Student: The target is a protein-tyrosine-phosphatase from Lentibacillus sp. JNUCC-1: MPLGLEGKYILLELPYDHVPDYTTNVVFEMQIAGYVPIISQPERNDEMTENPDKLYRLVKNGALVQLGAANVAGKGGKKVAKFTERLIKANQAHIIATGRQPRVKNKLFVQSAYQQVKKAAGSERVIQLKNNLDAIVTGKTLLLNPPERVTQKRWFF

The starting minibinder is: DPPAAFELIVFYRDADTGRRRSVQVRFLDPRAARYFLRGMGFPPDAEIVPDGDRITLRIPGEPDVTLPPGSSARARDLSLSFRPVAAD

Folding the sequences together gives this model.
Amino acid sequence: MPLGLEGKYILLELPYDHVPDYTTNVVFEMQIAGYVPIISQPERNDEMTENPDKLYRLVKNGALVQLGAANVAGKGGKKVAKFTERLIKANQAHIIATGRQPRVKNKLFVQSAYQQVKKAAGSERVIQLKNNLDAIVTGKTLLLNPPERVTQKRWFF
Amino acid sequence: DPPAAFELIVFYRDADTGRRRSVQVRFLDPRAARYFLRGMGFPPDAEIVPDGDRITLRIPGEPDVTLPPGSSARARDLSLSFRPVAAD
């Protein structure tokens, strides 16, 4: 099941190198209509990784964030994986899921991603992410912690 | 009838850089598409209506535009491409 989302949740995939000017307006219009936008894989968006406050403001205003399981597990590179770790610790990541990956790989990426979260942020965070996914799939409202800012750092360690 | 899930690929020109870009959005509730259009600056009554294996774009005061899978249509300064969501 690529998304497992109920009808009130809307998945938005942004370009890799740009945050479109209309993003804030789209998120706002959907929210006032009772939908909940999910920003998919912001870790692949260059503008959000270079200016993390763009994602922070969307999350502070009620958007949710889905990280790619392969990216969390490190398959998208060390820089991307480190950014996902920072988002998780800052309460700016709400679910981990796969896209249109082959089904046989999906389970392995998700298992690896949760192991990485456990290692980086502890078992309680893994439980929170799993509970969030369950709530989204069943159409329930999430209980959210306020987001914290993620400061931009040199990404070439 | 319950609307079918679908994806849009929206092609636009970035006003700041002048580059042609795209965004992909998936609607599990196709009724949400009107609010996506509203956020994009379309008139409030513009909507996308599922119609079998295709969609129809309705903009008040303009003729309806029906899009088969994989096709696109120009709406204002945007190009919209339609794709139905494949079942698991």
């Amino acid at each position: 099941m690529p998304l497992g989302l109920e009808g009130k949740y809307i998945l938005l995939e942004l370009p890799y190198d740009h945050v479109p000017d209309y993003t804030t307006n789209v998120v706002f219009e959907m929210q006032i209509a009772g939908y909940v936008p999910i920003i998919s894989q912001p870790e692949r968006n260059d503008e959000m990784t270079e200016n993390p406050d763009k994602l922070y403001r969307l999350v502070k205003n009620g958007a949710l964030v889905q990280l790619g399981a392969a990216n969390v597990a490190g398959k998208g590179g060390k820089k991307v994986a480190k950014f996902t770790e920072r988002l998780i610790k800052a309460n700016q990541a709400h679910i981990i899921a796969t896209g249109r990956q082959p089904r046989v790989k999906n389970k392995l990426f998700v298992q690896s991603a949760y192991q990485q979260v456990k290692k980086a942020a502890g078992s309680e965070r893994v439980i929170q992410l799993k509970n969030n996914l369950d709530a989204i799939v069943t159409g329930k409202t999430l209980l959210l912690n306020p987001p914290e800012r993620v400061t931009q750092k040199r990404w070439f360690f | 009838d319950p609307p079918a899930a679908f994806e849009l690929i929206v092609f636009y020109r970035d006003a700041d850089t002048g580059r042609r870009r795209s965004v992909q959005v998936r609607f599990l509730d196709p009724r949400a598409a009107r609010y996506f259009l509203r956020g994009m600056g379309f008139p409030p009554d513009a909507e996308i209506v599922p119609d079998g294996d295709r969609i129809t774009l309705r903009i008040p005061g303009e003729p309806d535009v029906t899009l088969p899978p994989g096709s696109s249509a120009r709406a204002r300064d945007l190009s919209l491409s339609f794709r139905p969501v494949a079942a698991d």

Tutor: All the structures and binding effects we discuss are computed predictions, not measurements.

Student: After Q24→R/L28→G, does the binder bind the target more or less avidly?

Tutor: Far more avidly, the prediction suggests. The starting binder has no reliable placement. Now its R24, in strand 2, forms a backbone hydrogen bond with target E13 and lies against E13 and R100, despite sharing the latter's charge. G28, in a loop, only grazes target L5, G7 and Y9. Removing leucine may let the strands meet, but neither substitution is tested alone. This becomes the parent sequence.

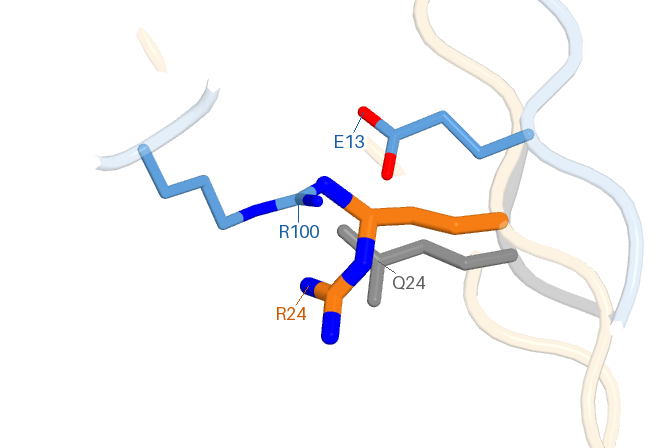
Q24→R beside target E13 and R100, with the old side chain gray, the new one orange and target residues blue. Throughout, dashed lines are the polar contacts of just the one model drawn; the text follows the consensus of the predictions, so the two can differ.

Student: How does Y12→L affect recognition of the target?

Tutor: Predicted recognition is essentially the same. In binder strand 1, Y12 hydrogen-bonds to target H18 and rests against Y22. Leucine keeps only the Y22 contact, suggesting that the hydrogen bond is dispensable. The parent sequence stays.

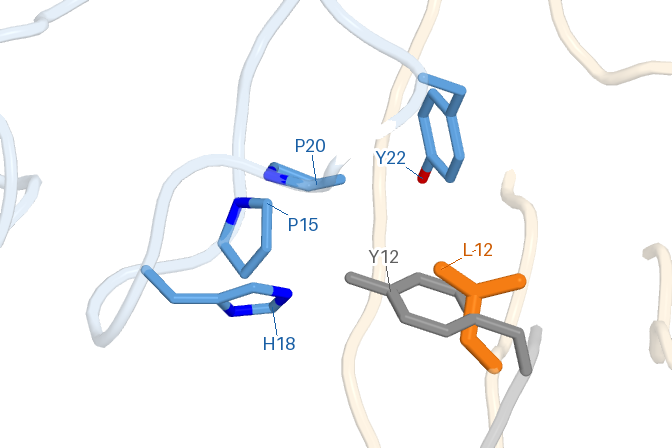
Y12→L with target P15, H18, P20 and Y22.

Student: Should I expect F36→L/I55→V to leave binding intact, or change it?

Tutor: Expect it to stay about intact. In the binder's first helix, L36 touches target V26 and M30 just as phenylalanine does, so this greasy patch seems not to need a ring. Position 55, in strand 4, has no stable target contact either way. Neither substitution is kept.

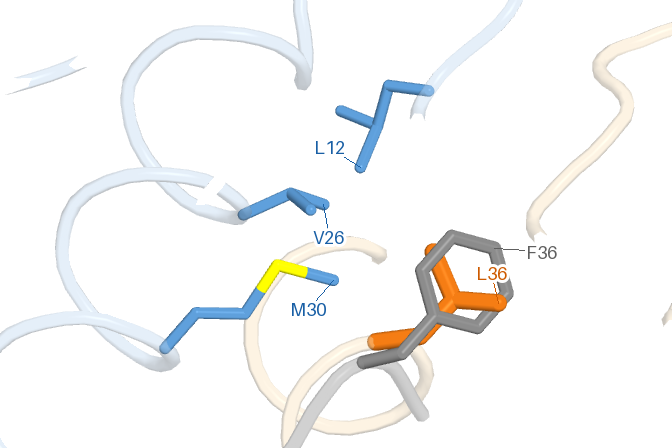
F36→L with target L12, V26 and M30.

Student: Does Y35→L/R38→K strengthen, weaken or preserve binding?

Tutor: It preserves it, by this estimate. Both lie in the binder's first helix. Leucine retains tyrosine's contacts with the target's M30, A33 and Y35, while lysine retains arginine's salt bridge to target E29. Hydrophobic bulk and positive charge are conserved, which probably explains the tolerance. The parent sequence is unchanged.

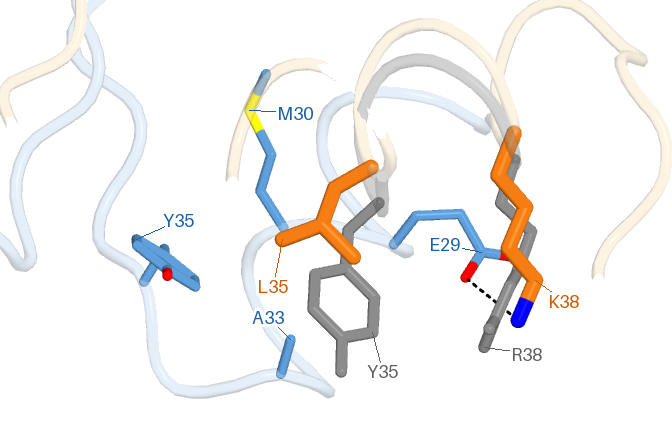
Y35→L/R38→K with target E29, M30, A33 and Y35.

Student: What's the effect of R19→K/Y35→I on binding?

Tutor: Negative, as modelled. In binder strand 2, K19 gains a salt bridge to target D17, which arginine only brushes. Binder I35 keeps target M30 and A33 but trades the target's Y35 for E29. Isoleucine branches near the backbone and may fit this helix less well than leucine, though the two substitutions can't be separated. Both are dropped.

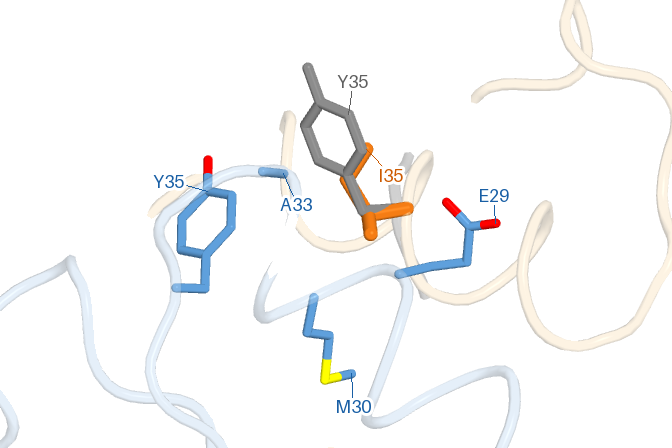
Y35→I with target E29, M30, A33 and Y35.

Student: Tighter or looser binding after D29→Y?

Tutor: Much looser, the prediction says. D29, in the loop before the binder's first helix, sits against target G7 and hydrogen-bonds to target Y35. With tyrosine there, the binder has no convincing placement. The ring is probably too large to reproduce that close polar fit, so D29 stays.

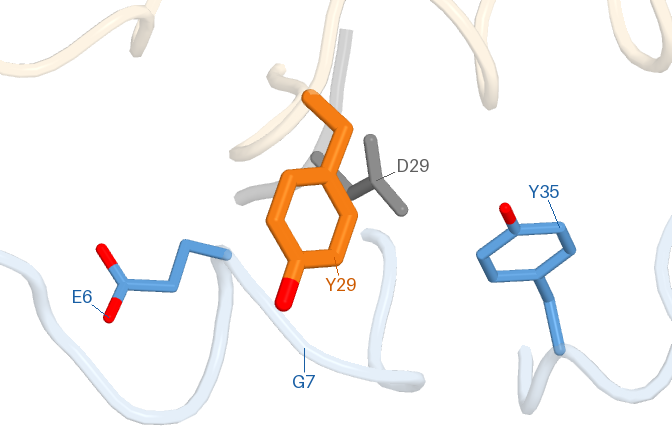
D29→Y with target E6, G7 and Y35.

Student: Is binding more or less avid after M40→N?

Tutor: Less avid, going by the model. M40, in the binder's first helix, reaches target Y22 and V26, whereas asparagine reaches only Y22. Binder R38 also loses its salt bridge to target E29. Earlier variants lose the V26 contact harmlessly, so the trouble may be putting a polar amide against a hydrophobic surface. We keep M40.

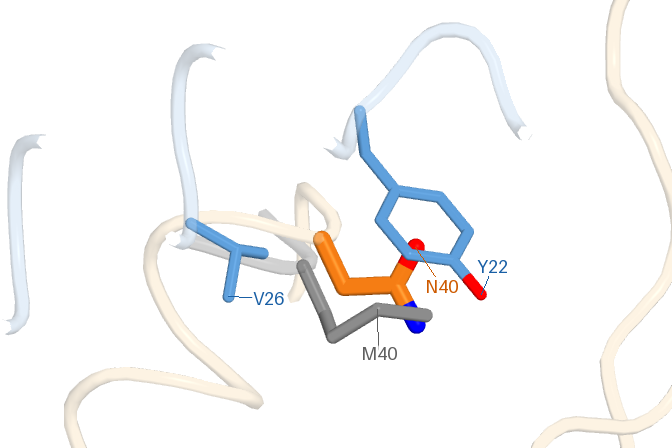
M40→N with target Y22 and V26.

Student: What does Y12→S/R38→Y do to recognition?

Tutor: Predicted recognition suffers. Binder S12 holds neither target H18 nor Y22, and binder Y38 touches target E29 but cannot form a salt bridge. The tolerated leucine and lysine at these positions preserve the Y22 contact and the charge, so either loss could matter. This variant is set aside.

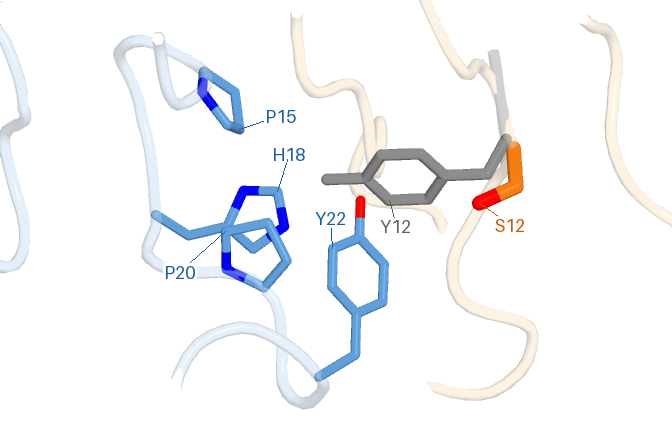
Y12→S with target P15, H18, P20 and Y22.

Student: Would R21→H leave binding intact, or change it?

Tutor: Change it for the better, according to the prediction. In binder strand 2, R21 forms a salt bridge with target D17 and touches and hydrogen-bonds to H18. Histidine instead hydrogen-bonds to D17 and nestles against P15 and H18. A compact ring may suit this target loop better than a long, flexible cation. Binder D29 also gains a backbone hydrogen bond to target G7. H21 joins the parent sequence.

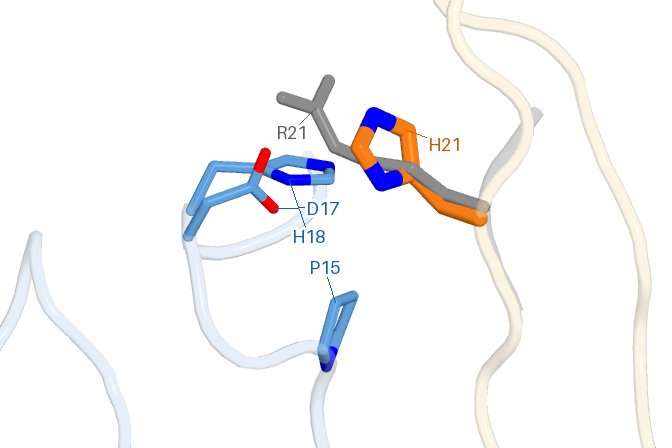
R21→H with target P15, D17 and H18.

Student: What's your best estimate for A32→L/R38→N?

Tutor: It greatly weakens binding, by this estimate. In the binder's first helix, L32 still meets target I10 and Y35, and N38 still meets target E29. But binder D29 comes away from target G7, and binder E7 loses its salt bridge to target R100. Leucine may wedge the surfaces apart where alanine fits, although losing the charge at 38 could contribute. Neither is retained.

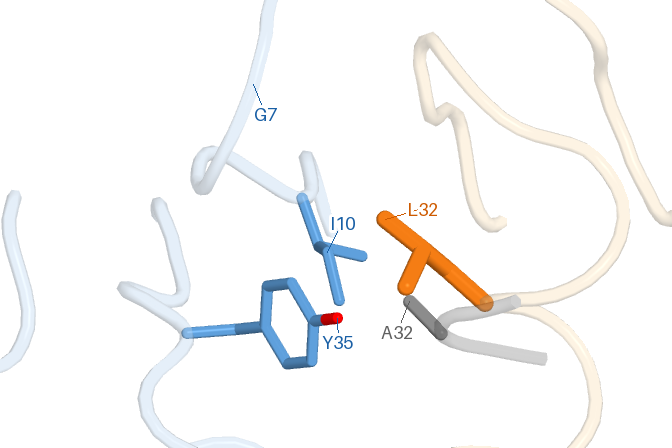
A32→L with target G7, I10 and Y35.

Student: How does R24→L/M40→F affect binding?

Tutor: Negatively, and the predicted loss is large. Binder L24 keeps the backbone bond to target E13 but no longer reaches R100, and binder F40 touches target Y22 and V26 as methionine does. Binder D29 loses its backbone bond to target G7. Leucine may suit the charged surroundings poorly, or the rigid ring may shift the helix; the contacts don't settle it. The parent sequence stands.

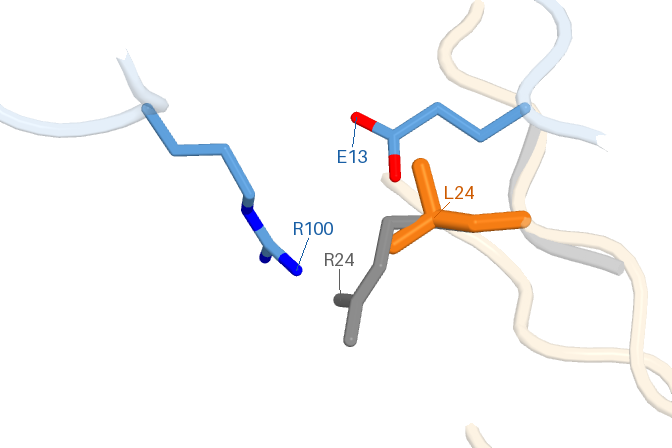
R24→L with target E13 and R100.

Student: Tighter or looser with E7→S/V25→R?

Tutor: Far looser in the model, with no trustworthy docking left. E7, in binder strand 1, forms a salt bridge with target R100, which serine cannot do. V25, in strand 2, lightly contacts target I10, L11 and L12, an unpromising place for a long, charged side chain. Either substitution could be responsible, and both are discarded.

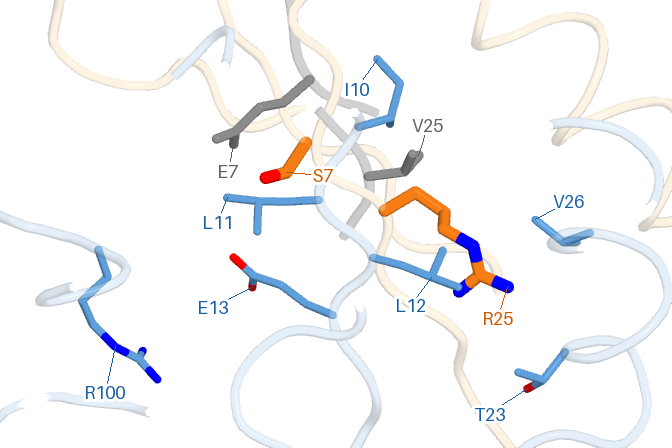
E7→S/V25→R with target I10, L11, L12, E13, T23, V26 and R100.

Student: After D16→R/F36→L, does the binder hold on more or less avidly?

Tutor: More avidly, the model suggests. Binder position 16, in a loop, has no lasting target contact before or after, and L36 touches target V26 as phenylalanine does. The gains are along binder strand 2: R24 forms a salt bridge with target E13, V25 settles against I10, and R26 against L11, while a few contacts elsewhere disappear. The earlier variant containing F36→L is neutral, but its background differs, so the credit can't be assigned. Both enter the parent sequence.

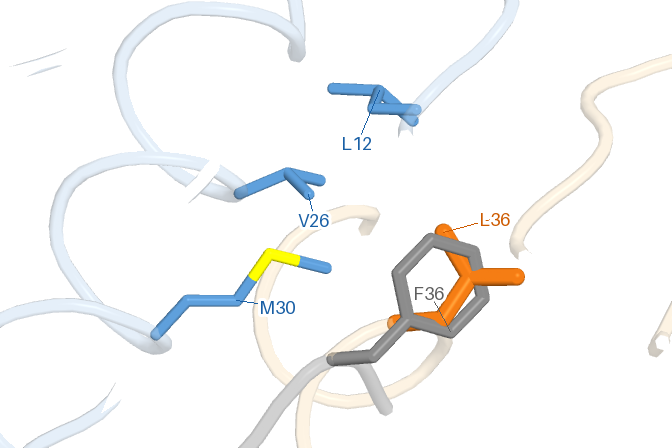
F36→L with target L12, V26 and M30.

Student: How well is the target recognised after G28→L/Y35→A?

Tutor: Predicted recognition suffers badly. Leucine, restored to the binder loop, makes no stable target contact, where glycine skims target L5, G7 and Y9. Binder A35 keeps target E29 and M30 but loses the target's A33 and Y35. Binder V25 and R26 also lose their side-chain contacts with target I10 and L11. The loop may need glycine's flexibility, the helix may need bulk, or both. Neither substitution is kept.

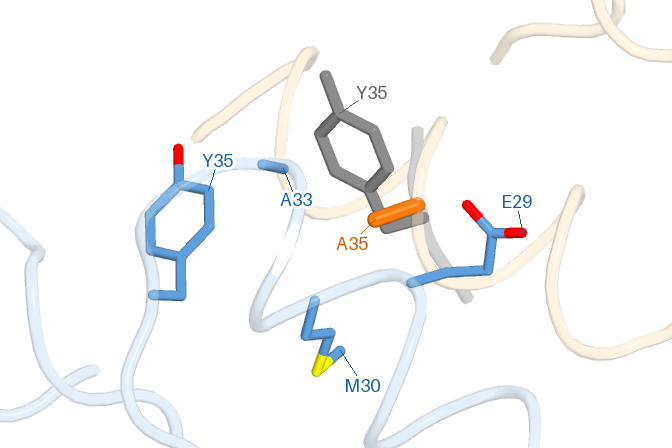
Y35→A with target E29, M30, A33 and Y35.

Student: Should I expect V25→T to preserve binding or change it?

Tutor: Expect a change much for the worse. Binder V25 now sits firmly against target I10 and L12, while threonine only skirts I10, L11, L12 and M30. Binder F42 also loses target Y22. Threonine has nearly valine's shape but replaces a methyl with a hydroxyl, so the likely cost is a polar group in a hydrophobic site. V25 stays.

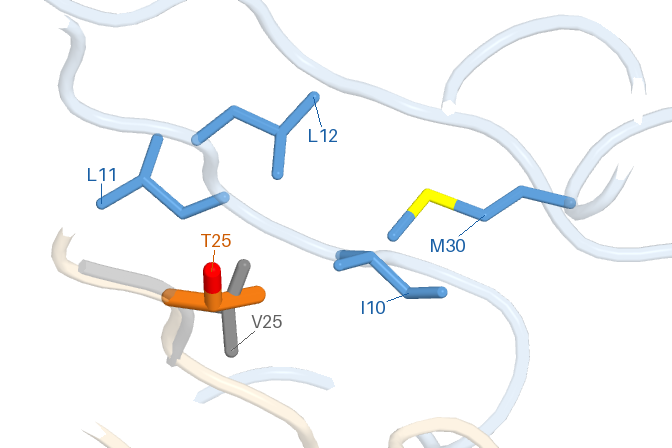
V25→T with target I10, L11, L12 and M30.

Student: Which design comes out best overall?

Tutor: The one carrying D16→R/R21→H/Q24→R/L28→G/F36→L. It has a confidently modelled interface and is predicted to bind far better than the start. Its sequence is: DPPAAFELIVFYRDARTGRRHSVRVRFGDPRAARYLLRGMGFPPDAEIVPDGDRITLRIPGEPDVTLPPGSSARARDLSLSFRPVAAD

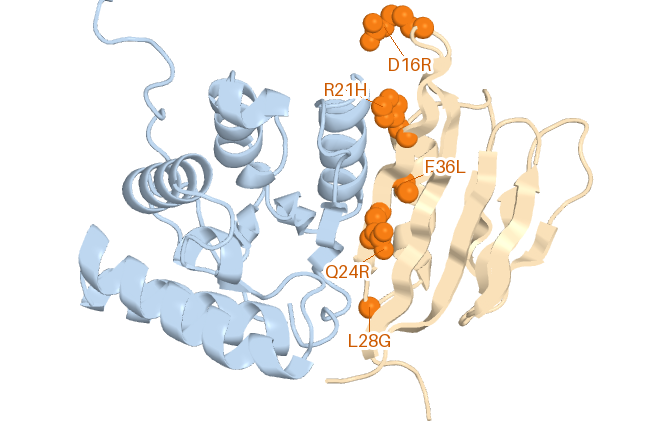
The final complex, with the target pale blue, the binder pale orange and side chains that differ from the start as orange spheres.

Student: So what does this target want from a binder?

Tutor: The predictions favor a strand paired with the target's own, with binder R24 and R26 making backbone hydrogen bonds to target E13 and L11. Between them, position 25 needs a nonpolar side chain such as valine against target I10 and L12. Arginine at 24 adds a salt bridge to E13. Nearby, histidine is preferred to arginine at 21, beside target H18, and binder R19 pairs with target D17.

They also favor hydrophobic cover for the target's helix: tyrosine or leucine at binder 12 and methionine at 40 against target Y22, leucine or phenylalanine at 36 against V26, and tyrosine or leucine at 35 against M30, A33 and the target's Y35. The better variants keep a positive residue at binder 38, near target E29, and the small G28, D29 and A32 where the binder's loop enters its helix.

The clearest things to avoid, each predicted from a single substitution, are threonine at 25, asparagine at 40 and tyrosine at 29. Adding bulk at 28 or 32 and shrinking 12 or 35 to serine or alanine also look unfavorable, though that evidence comes only from paired substitutions.